Mutations in a minibinder against the bacterial 2-oxoglutarate carboxylase large subunit

Target sequence: MKYQVRQGDHRYSIDIDGKFDYSQPSPVLVDKKTYEVKIDETDANGDMRTVMINRKVYRVSITRGAEGFPEEVVLKGVPYRVEIDKIESTRYRPGSSQKEVPGTVEAAMPGQIVHLLVPEGQAVEKGQVVLIQEAMKMENEILAPKAGKIQKIHVKPNDLVMKGDLLFEVE

Starting binder sequence: SRIRERIREIEEYLRQYRRILERLIERLERLESSGGSEEEFIAEFIMWLQALFDNEQLEFELERLRREQ

In silico complex, binder last:
Amino acid sequence: MKYQVRQGDHRYSIDIDGKFDYSQPSPVLVDKKTYEVKIDETDANGDMRTVMINRKVYRVSITRGAEGFPEEVVLKGVPYRVEIDKIESTRYRPGSSQKEVPGTVEAAMPGQIVHLLVPEGQAVEKGQVVLIQEAMKMENEILAPKAGKIQKIHVKPNDLVMKGDLLFEVE
Amino acid sequence: SRIRERIREIEEYLRQYRRILERLIERLERLESSGGSEEEFIAEFIMWLQALFDNEQLEFELERLRREQ
């Protein structure tokens, strides 16, 4: 689905070609009204955490269902569940394990590895940036899930990764 | 091959995201027209933005995989 940049006298800036840059205030058309949008912060899963809309800043949490689709936004501590028709799915799930603080980190979404910031064998703290993955012109910082030592790095710069691919391990 | 199987998985996700995006756009247009609460509109707008990003990332990956096939 594509939300085109220009129509008549108006300018709208959504494009799948990677021209779209949510890190800068960008116009988004909803019906006949334009909203200025900037994504200030995402987490390692690509879930939005801080969003600016029309110069107001919103801190949010995204909750996803078992199939990995976004289902709920928590805004100002209040959950807003969006009723989306049941999606027929018998199959593939996005790959992250839920029940642990394992040292293994998997790609939460497809993309390309841009930078490795920490070599194998180096000590890291919880939340330290280990590598950067690019998807759709967004650079996502991939963080260490716990303090420890980088035991193994499974990727290199320019590698294409898919959801569920191993990135690195912390012990 | 692993690449072909991944392509099929992404294609299925894209079909589902297409439906999600269409429903969210309809909901946003109704909320704006009917004057629902500001907080409800903002929350659904953010949900739509998240779904859009998920979809765009999958489309980007699909195109890269097809070039390597």

The 69-residue binder lays two helices against a site formed mostly by target strands and loops. Helix 2 covers a hydrophobic surface that includes target V37, I53 and V73, while helix 1 rests on target F69 and V82. All structures and binding effects described here come from calculation rather than experiment.

1. Y13->D + F41->K + E61->M changes binder residues that touch target F69, Y35 and P110, respectively. The variant is predicted to be harmless, ranking about level with the start, and is not kept. Binder K41 has no stable partner, but D13 forms a salt bridge with target R91, and M61 meets target P110, G111 and L160. These gains may offset the lost aromatic packing.

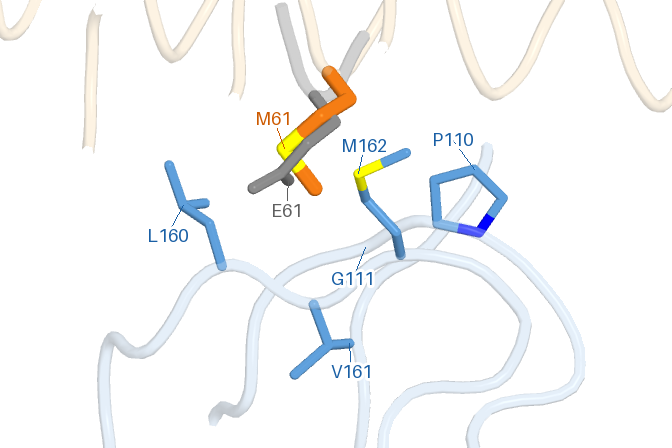
E61->M is shown with the old side chain in gray, the new one in orange, and target P110, G111, L160, V161 and M162 in blue. The close-ups each come from a single predicted structure, whose polar contacts are dashed; a bond that most other predictions lack is treated as absent in the text.

2. I20->M + E39->I replaces an isoleucine lying against target F69 and I84 and a glutamate paired with target K76. The predicted effect is neutral, so the starting design stays. Binder M20 adds target P70, and binder I39 lies against target L75, K76 and Y80, perhaps making up for the salt bridge.

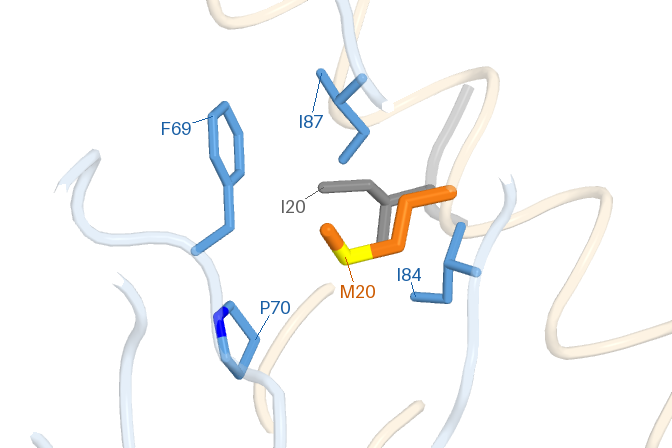
I20->M is shown with target F69, P70, I84 and I87.

3. Q50->M + Q57->Y + L65->M alters helix 2. Binder Q50 hydrogen-bonds to the backbone of target G46 and M48, Q57 touches target M109 and M136, and L65 touches target M162. This combination is predicted to be harmful. The binder shifts, and its Y57 and M65 find no lasting contact. Binder M50 still packs, but its side chain cannot make those hydrogen bonds, a plausible part of the cost.

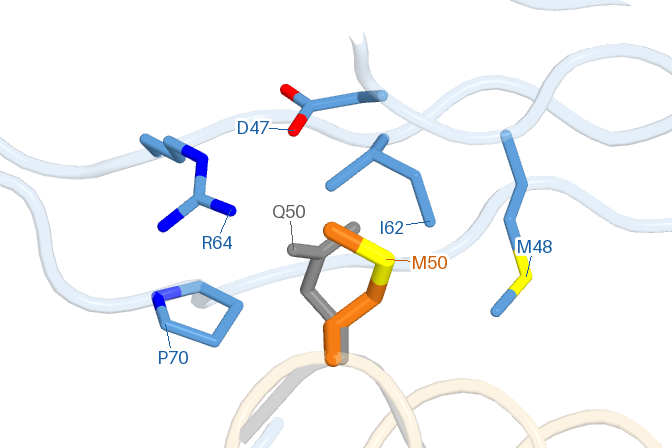
Q50->M is shown with target D47, M48, I62, R64 and P70, the old binder superposed on the new pose.

4. In E12->D + M47->N + E61->Y, binder E12 has no regular partner, M47 touches target P70 through V73 and V82, and E61 touches target P110. The mutations are predicted to be harmless but are not retained. Binder N47 hydrogen-bonds to the target P70 backbone and Y61 extends to target L160 through M162, possibly balancing packing lost around target F69.

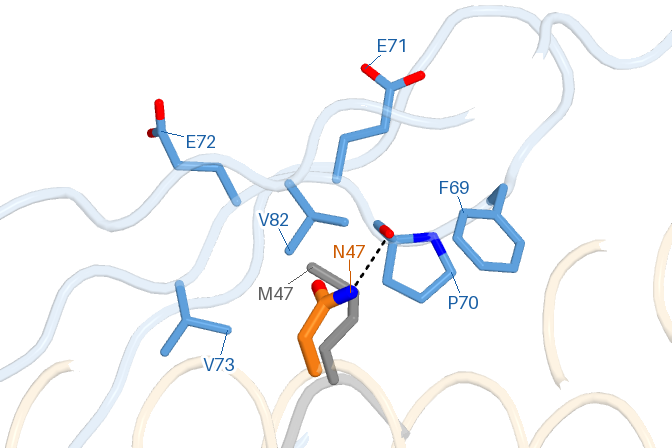
M47->N is shown with target F69 through V73 and V82.

5. E9->K + I25->V changes residues that only graze target R91 and Y3, respectively. The pair is predicted to be neutral, leaving the start as the best design so far. Binder K9 remains peripheral, while V25 settles against target V5 and I14 without evident benefit.

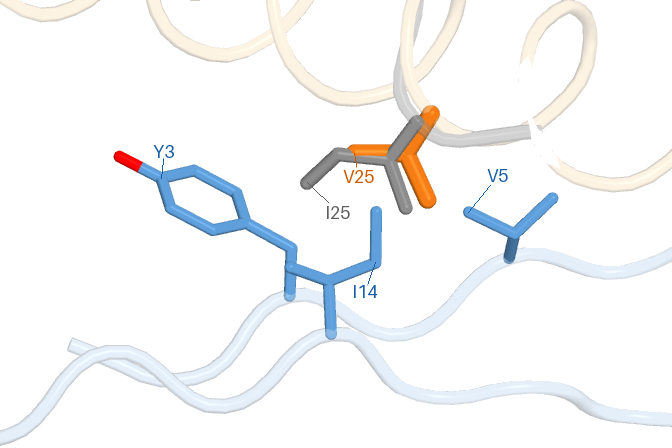
I25->V is shown with target Y3, V5 and I14, the old binder superposed on the new pose.

6. I25->T + E39->D replaces the isoleucine near target Y3 and the glutamate paired with target K76. The variant is predicted to be helpful and becomes the best design so far. Binder T25 contacts target V5 and I14, as valine did. Binder D39 keeps the salt bridge and also rests against target L75 and K76. Combining charge pairing with packing may suit this spot, though neither mutation is tested alone.

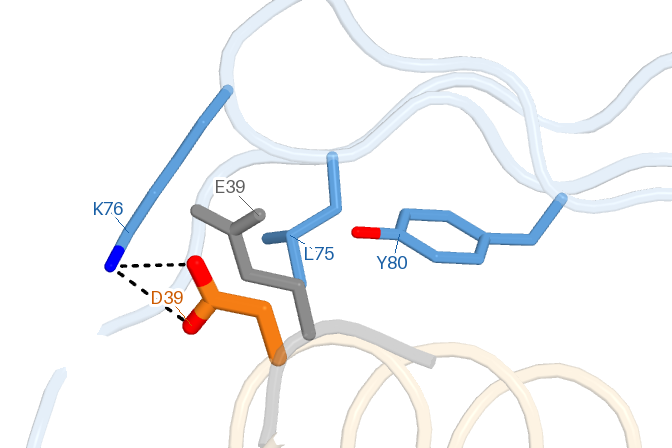
E39->D is shown with target L75, K76 and Y80.

7. L52->H + F53->R + E56->Q is made on variant 6. There, binder L52 touches target Y3 and I16, F53 touches target Y22 and M48, and E56 hydrogen-bonds to target Y22. Predicted to be helpful, all three are carried forward in the new best design so far. The binder repositions, with hydrogen bonds from H52 to target Y22, from R53 to the target G46 backbone, and from Q56 to the backbone of target G18 and F20. The set probably satisfies polar loop groups while preserving packing.

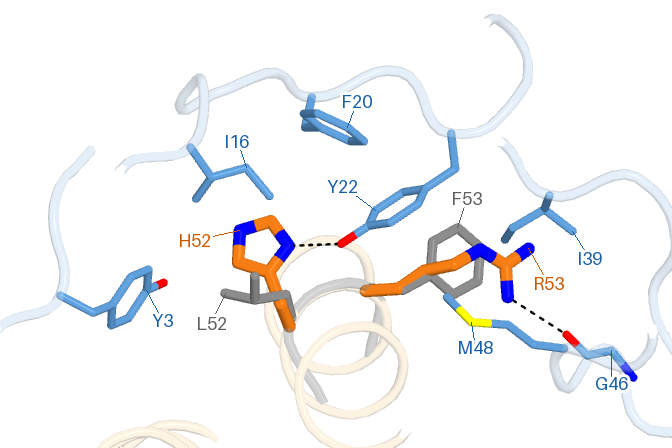
F53->R and L52->H are shown with target Y3, I16, F20, Y22, I39, G46 and M48, the old binder superposed on the new pose.

8. In R23->K + S33->R + M47->H, binder R23 brushes target E83 and D85, S33 has no stable partner, and M47 touches target E71 through V73 and V82. Relative to variant 7, the change is predicted to be harmful. Binder H47 hydrogen-bonds to the target P70 backbone, as the tolerated asparagine did. The cost may instead lie in a shift that removes helix 1 contacts with target V5 and Y12.

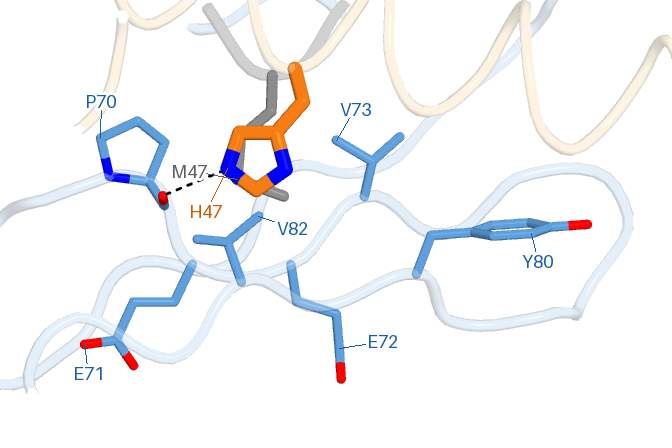
M47->H is shown with target P70 through V73, Y80 and V82.

9. E9->Q + L21->I replaces a glutamate without lasting contacts and a leucine resting on target Y3. The pair is predicted to be harmful. Neither new residue engages the target, and the binder moves. Since lysine at binder position 9 was tolerated, loss of the leucine contact is the likelier cause.

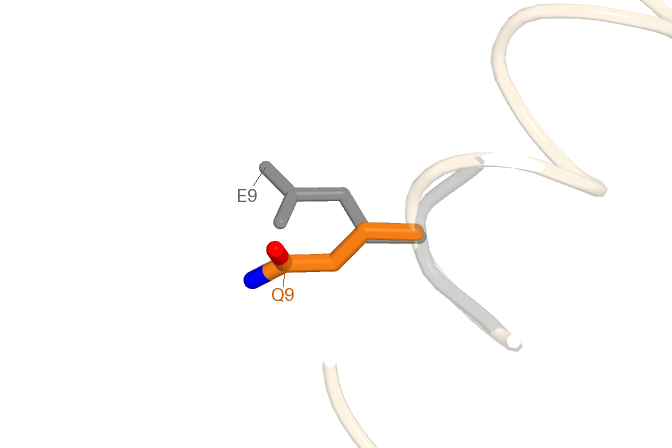
E9->Q is shown with the old binder superposed on the new pose and no target residue near enough to draw.

10. E29->V + E32->Q changes two glutamates touching target Y12. Binder E32 also hydrogen-bonds to that tyrosine and pairs with target K33, close to the like-charged target D31. The variant is predicted to be harmless and is not adopted. Binder V29 touches target Y12 and D31, and Q32 hydrogen-bonds to target Y35 and the V30 backbone, so one polar network apparently substitutes for another.

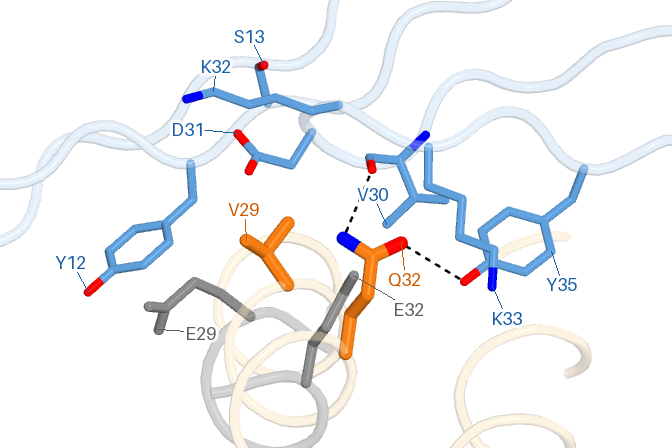
E32->Q and E29->V are shown with target Y12, V30, D31, K33 and Y35, the old binder superposed on the new pose.

11. In R15->Q + E22->R + R27->Q, binder R15 has no regular partner, E22 grazes target V5, and R27 lies against target V82. The predicted result is neutral, and variant 7 stays. The new residues make glancing contacts at most, suggesting that these positions contribute little.

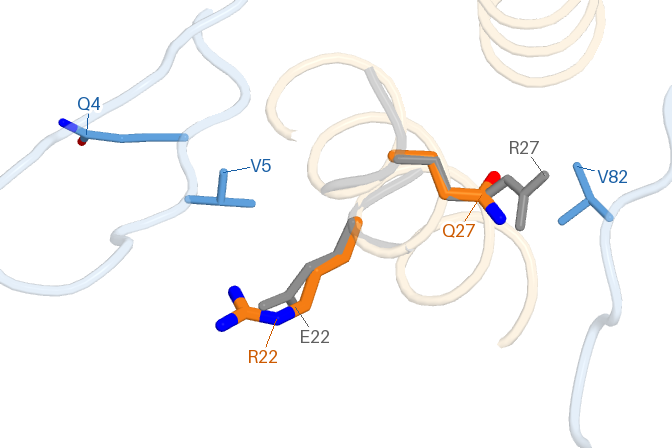
R27->Q and E22->R are shown with target Q4, V5 and V82, the old binder superposed on the new pose.

12. E29->M + H52->V + D54->E alters binder residues that contact, in turn, target Y12, target Y3, I16 and Y22, and target R64. The set is predicted to be very harmful. In the shifted complex, binder M29 gains packing and E54 keeps the salt bridge, but V52 no longer reaches target Y22. Losing the histidine's packing and hydrogen bond there may contribute.

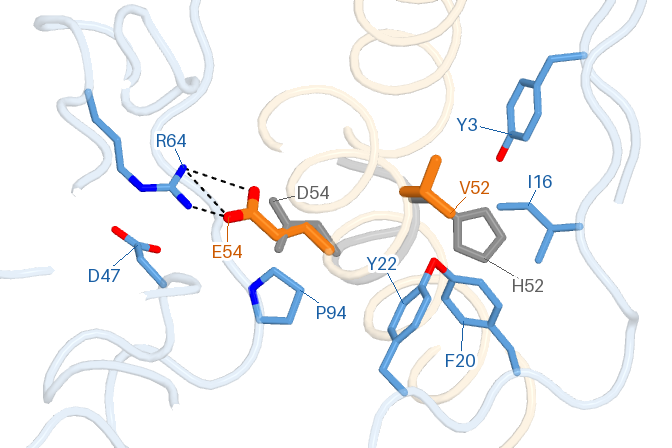
H52->V and D54->E are shown with target Y3, I16, Y22, D47 and R64, the old binder superposed on the new pose.

13. L21->N + E32->V replaces the leucine on target Y3 and the glutamate bonded to target Y12 and K33. A strongly harmful effect is predicted. Binder N21 makes no lasting contact, V32 only brushes target V30 and D31, and T25 loses target Y12 and I14 as the binder moves. Helix 1 plausibly loses both a hydrophobic and a polar anchor.

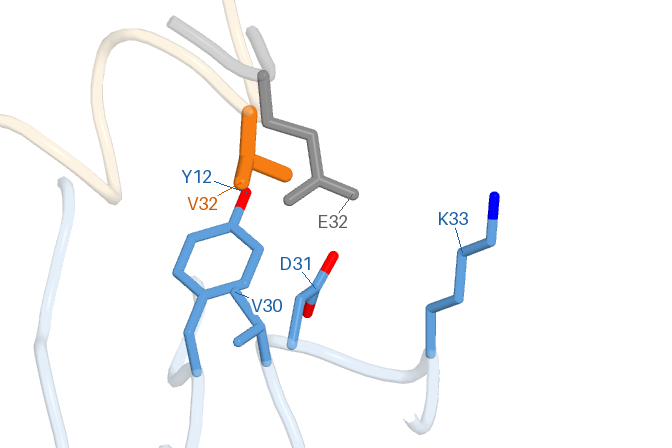
E32->V is shown with target Y12, V30, D31 and K33.

14. In E12->R + Y13->F + A43->F, binder E12 skims target S89 and Y92, Y13 touches target F69, and A43 sits against target L75 and Y80. The variant is predicted to be very harmful. Binder R12 has no stable partner, F13 keeps its contact, and F43 adds target V73. The bulk at position 43 may displace the binder, whose L24 and R27 leave target V82.

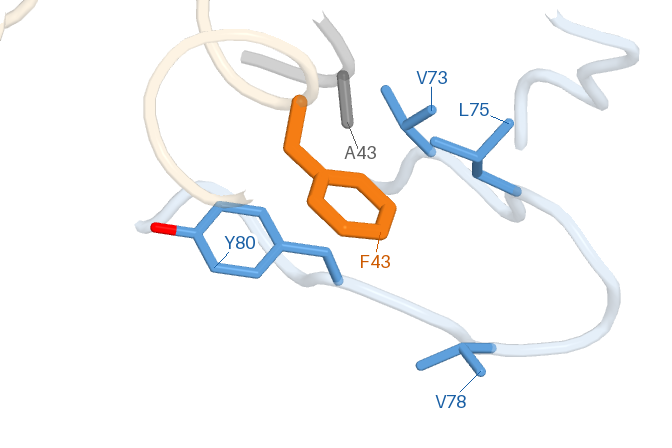
A43->F is shown with target V73, L75, V78 and Y80.

15. In L28->F + R30->K + L49->V, binder L28 grazes target Y12 and I14, R30 has no regular partner, and L49 touches target Y22, V37 and M48. Together they are predicted to be severely harmful. Binder F28 now presses on target Y12 and I14, while V49 keeps its neighbors but loses a backbone hydrogen bond to target Y22. Either size change could underlie the accompanying shift.

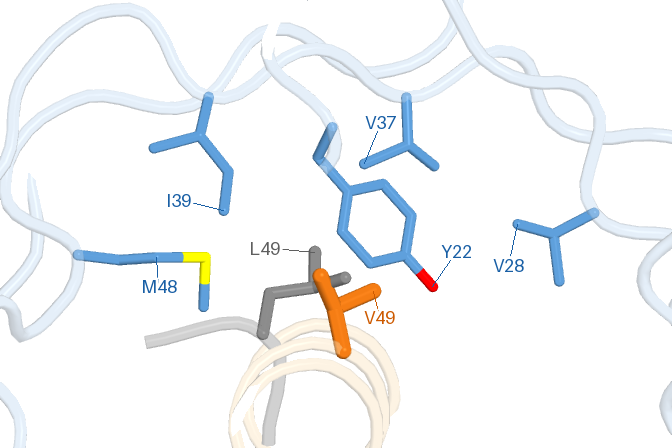
L49->V is shown with target Y22, V28, V37, I39 and M48.

16. Y13->F + E38->F + E40->W replaces the tyrosine on target F69, a glutamate skimming target K56 and Y58, and another touching target Y80. This set is predicted to be very harmful. Binder F13 and W40 keep the same partners, F38 hardly reaches target Y58, and the binder shifts. The contacts do not explain so large a loss.

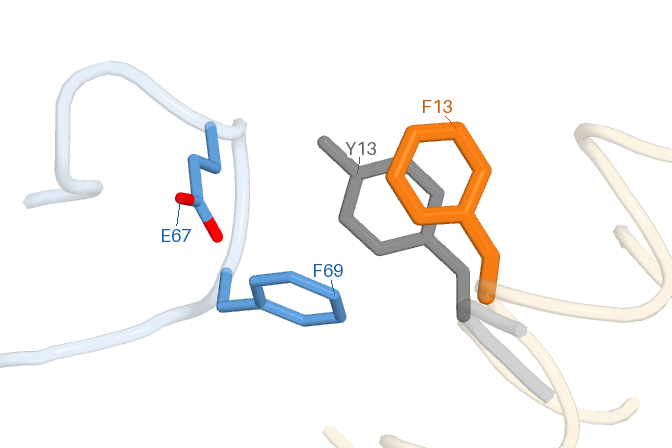
Y13->F is shown with target E67 and F69.

17. Y13->F + I46->A changes the tyrosine on target F69 and an isoleucine set against target I53, Y58 and V60. The pair is predicted to be harmful. Binder F13 keeps its contact, but A46 only grazes target M48 and V60, probably leaving a hydrophobic gap. Y13->F appears only in harmful combinations, however, and may share the cost.

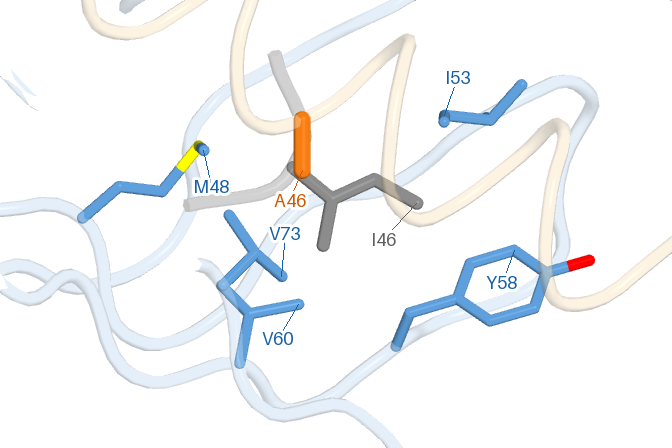
I46->A is shown with target M48, I53, Y58, V60 and V73.

The best design overall is variant 7, carrying I25->T + E39->D + L52->H + F53->R + E56->Q. It is predicted to be far better than the start, and its interface is modelled with confidence.

Final binder sequence: SRIRERIREIEEYLRQYRRILERLTERLERLESSGGSEDEFIAEFIMWLQAHRDNQQLEFELERLRREQ

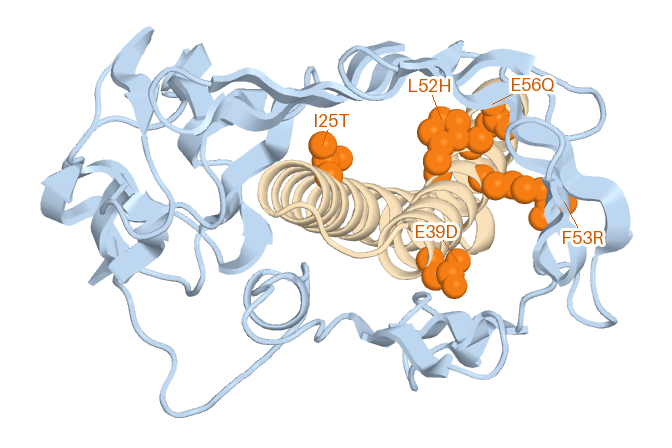
The final complex is shown with the target in pale blue, the binder in pale orange, and side chains that differ from the start as orange spheres.

The predictions favor a hydrophobic core on helix 2, where binder I42, F45, I46, W48 and L49 cover the target strands, although I42, F45 and W48 are never varied. On helix 1, they favor leucine at position 21 against target Y3 and a hydrogen-bonding glutamate or glutamine at 32, with binder Y17 and I20 resting on target F69.

Around that core, they favor polar side chains that also pack. Binder T25 and D39 help as a pair, the aspartate meeting target K76. Binder H52, R53 and Q56 help as a set, hydrogen-bonding to target Y22 and nearby loop backbones.

Changes to avoid, each inferred from combined mutations, are bulk at binder positions 28 and 43, smaller side chains at 46, 49 and 52, aromatics at 38 and 40, and loss of L21 or the Q50 amide. Y13->F and M47->H also warrant caution. Added hydrophobic contact does not reliably improve predicted binding.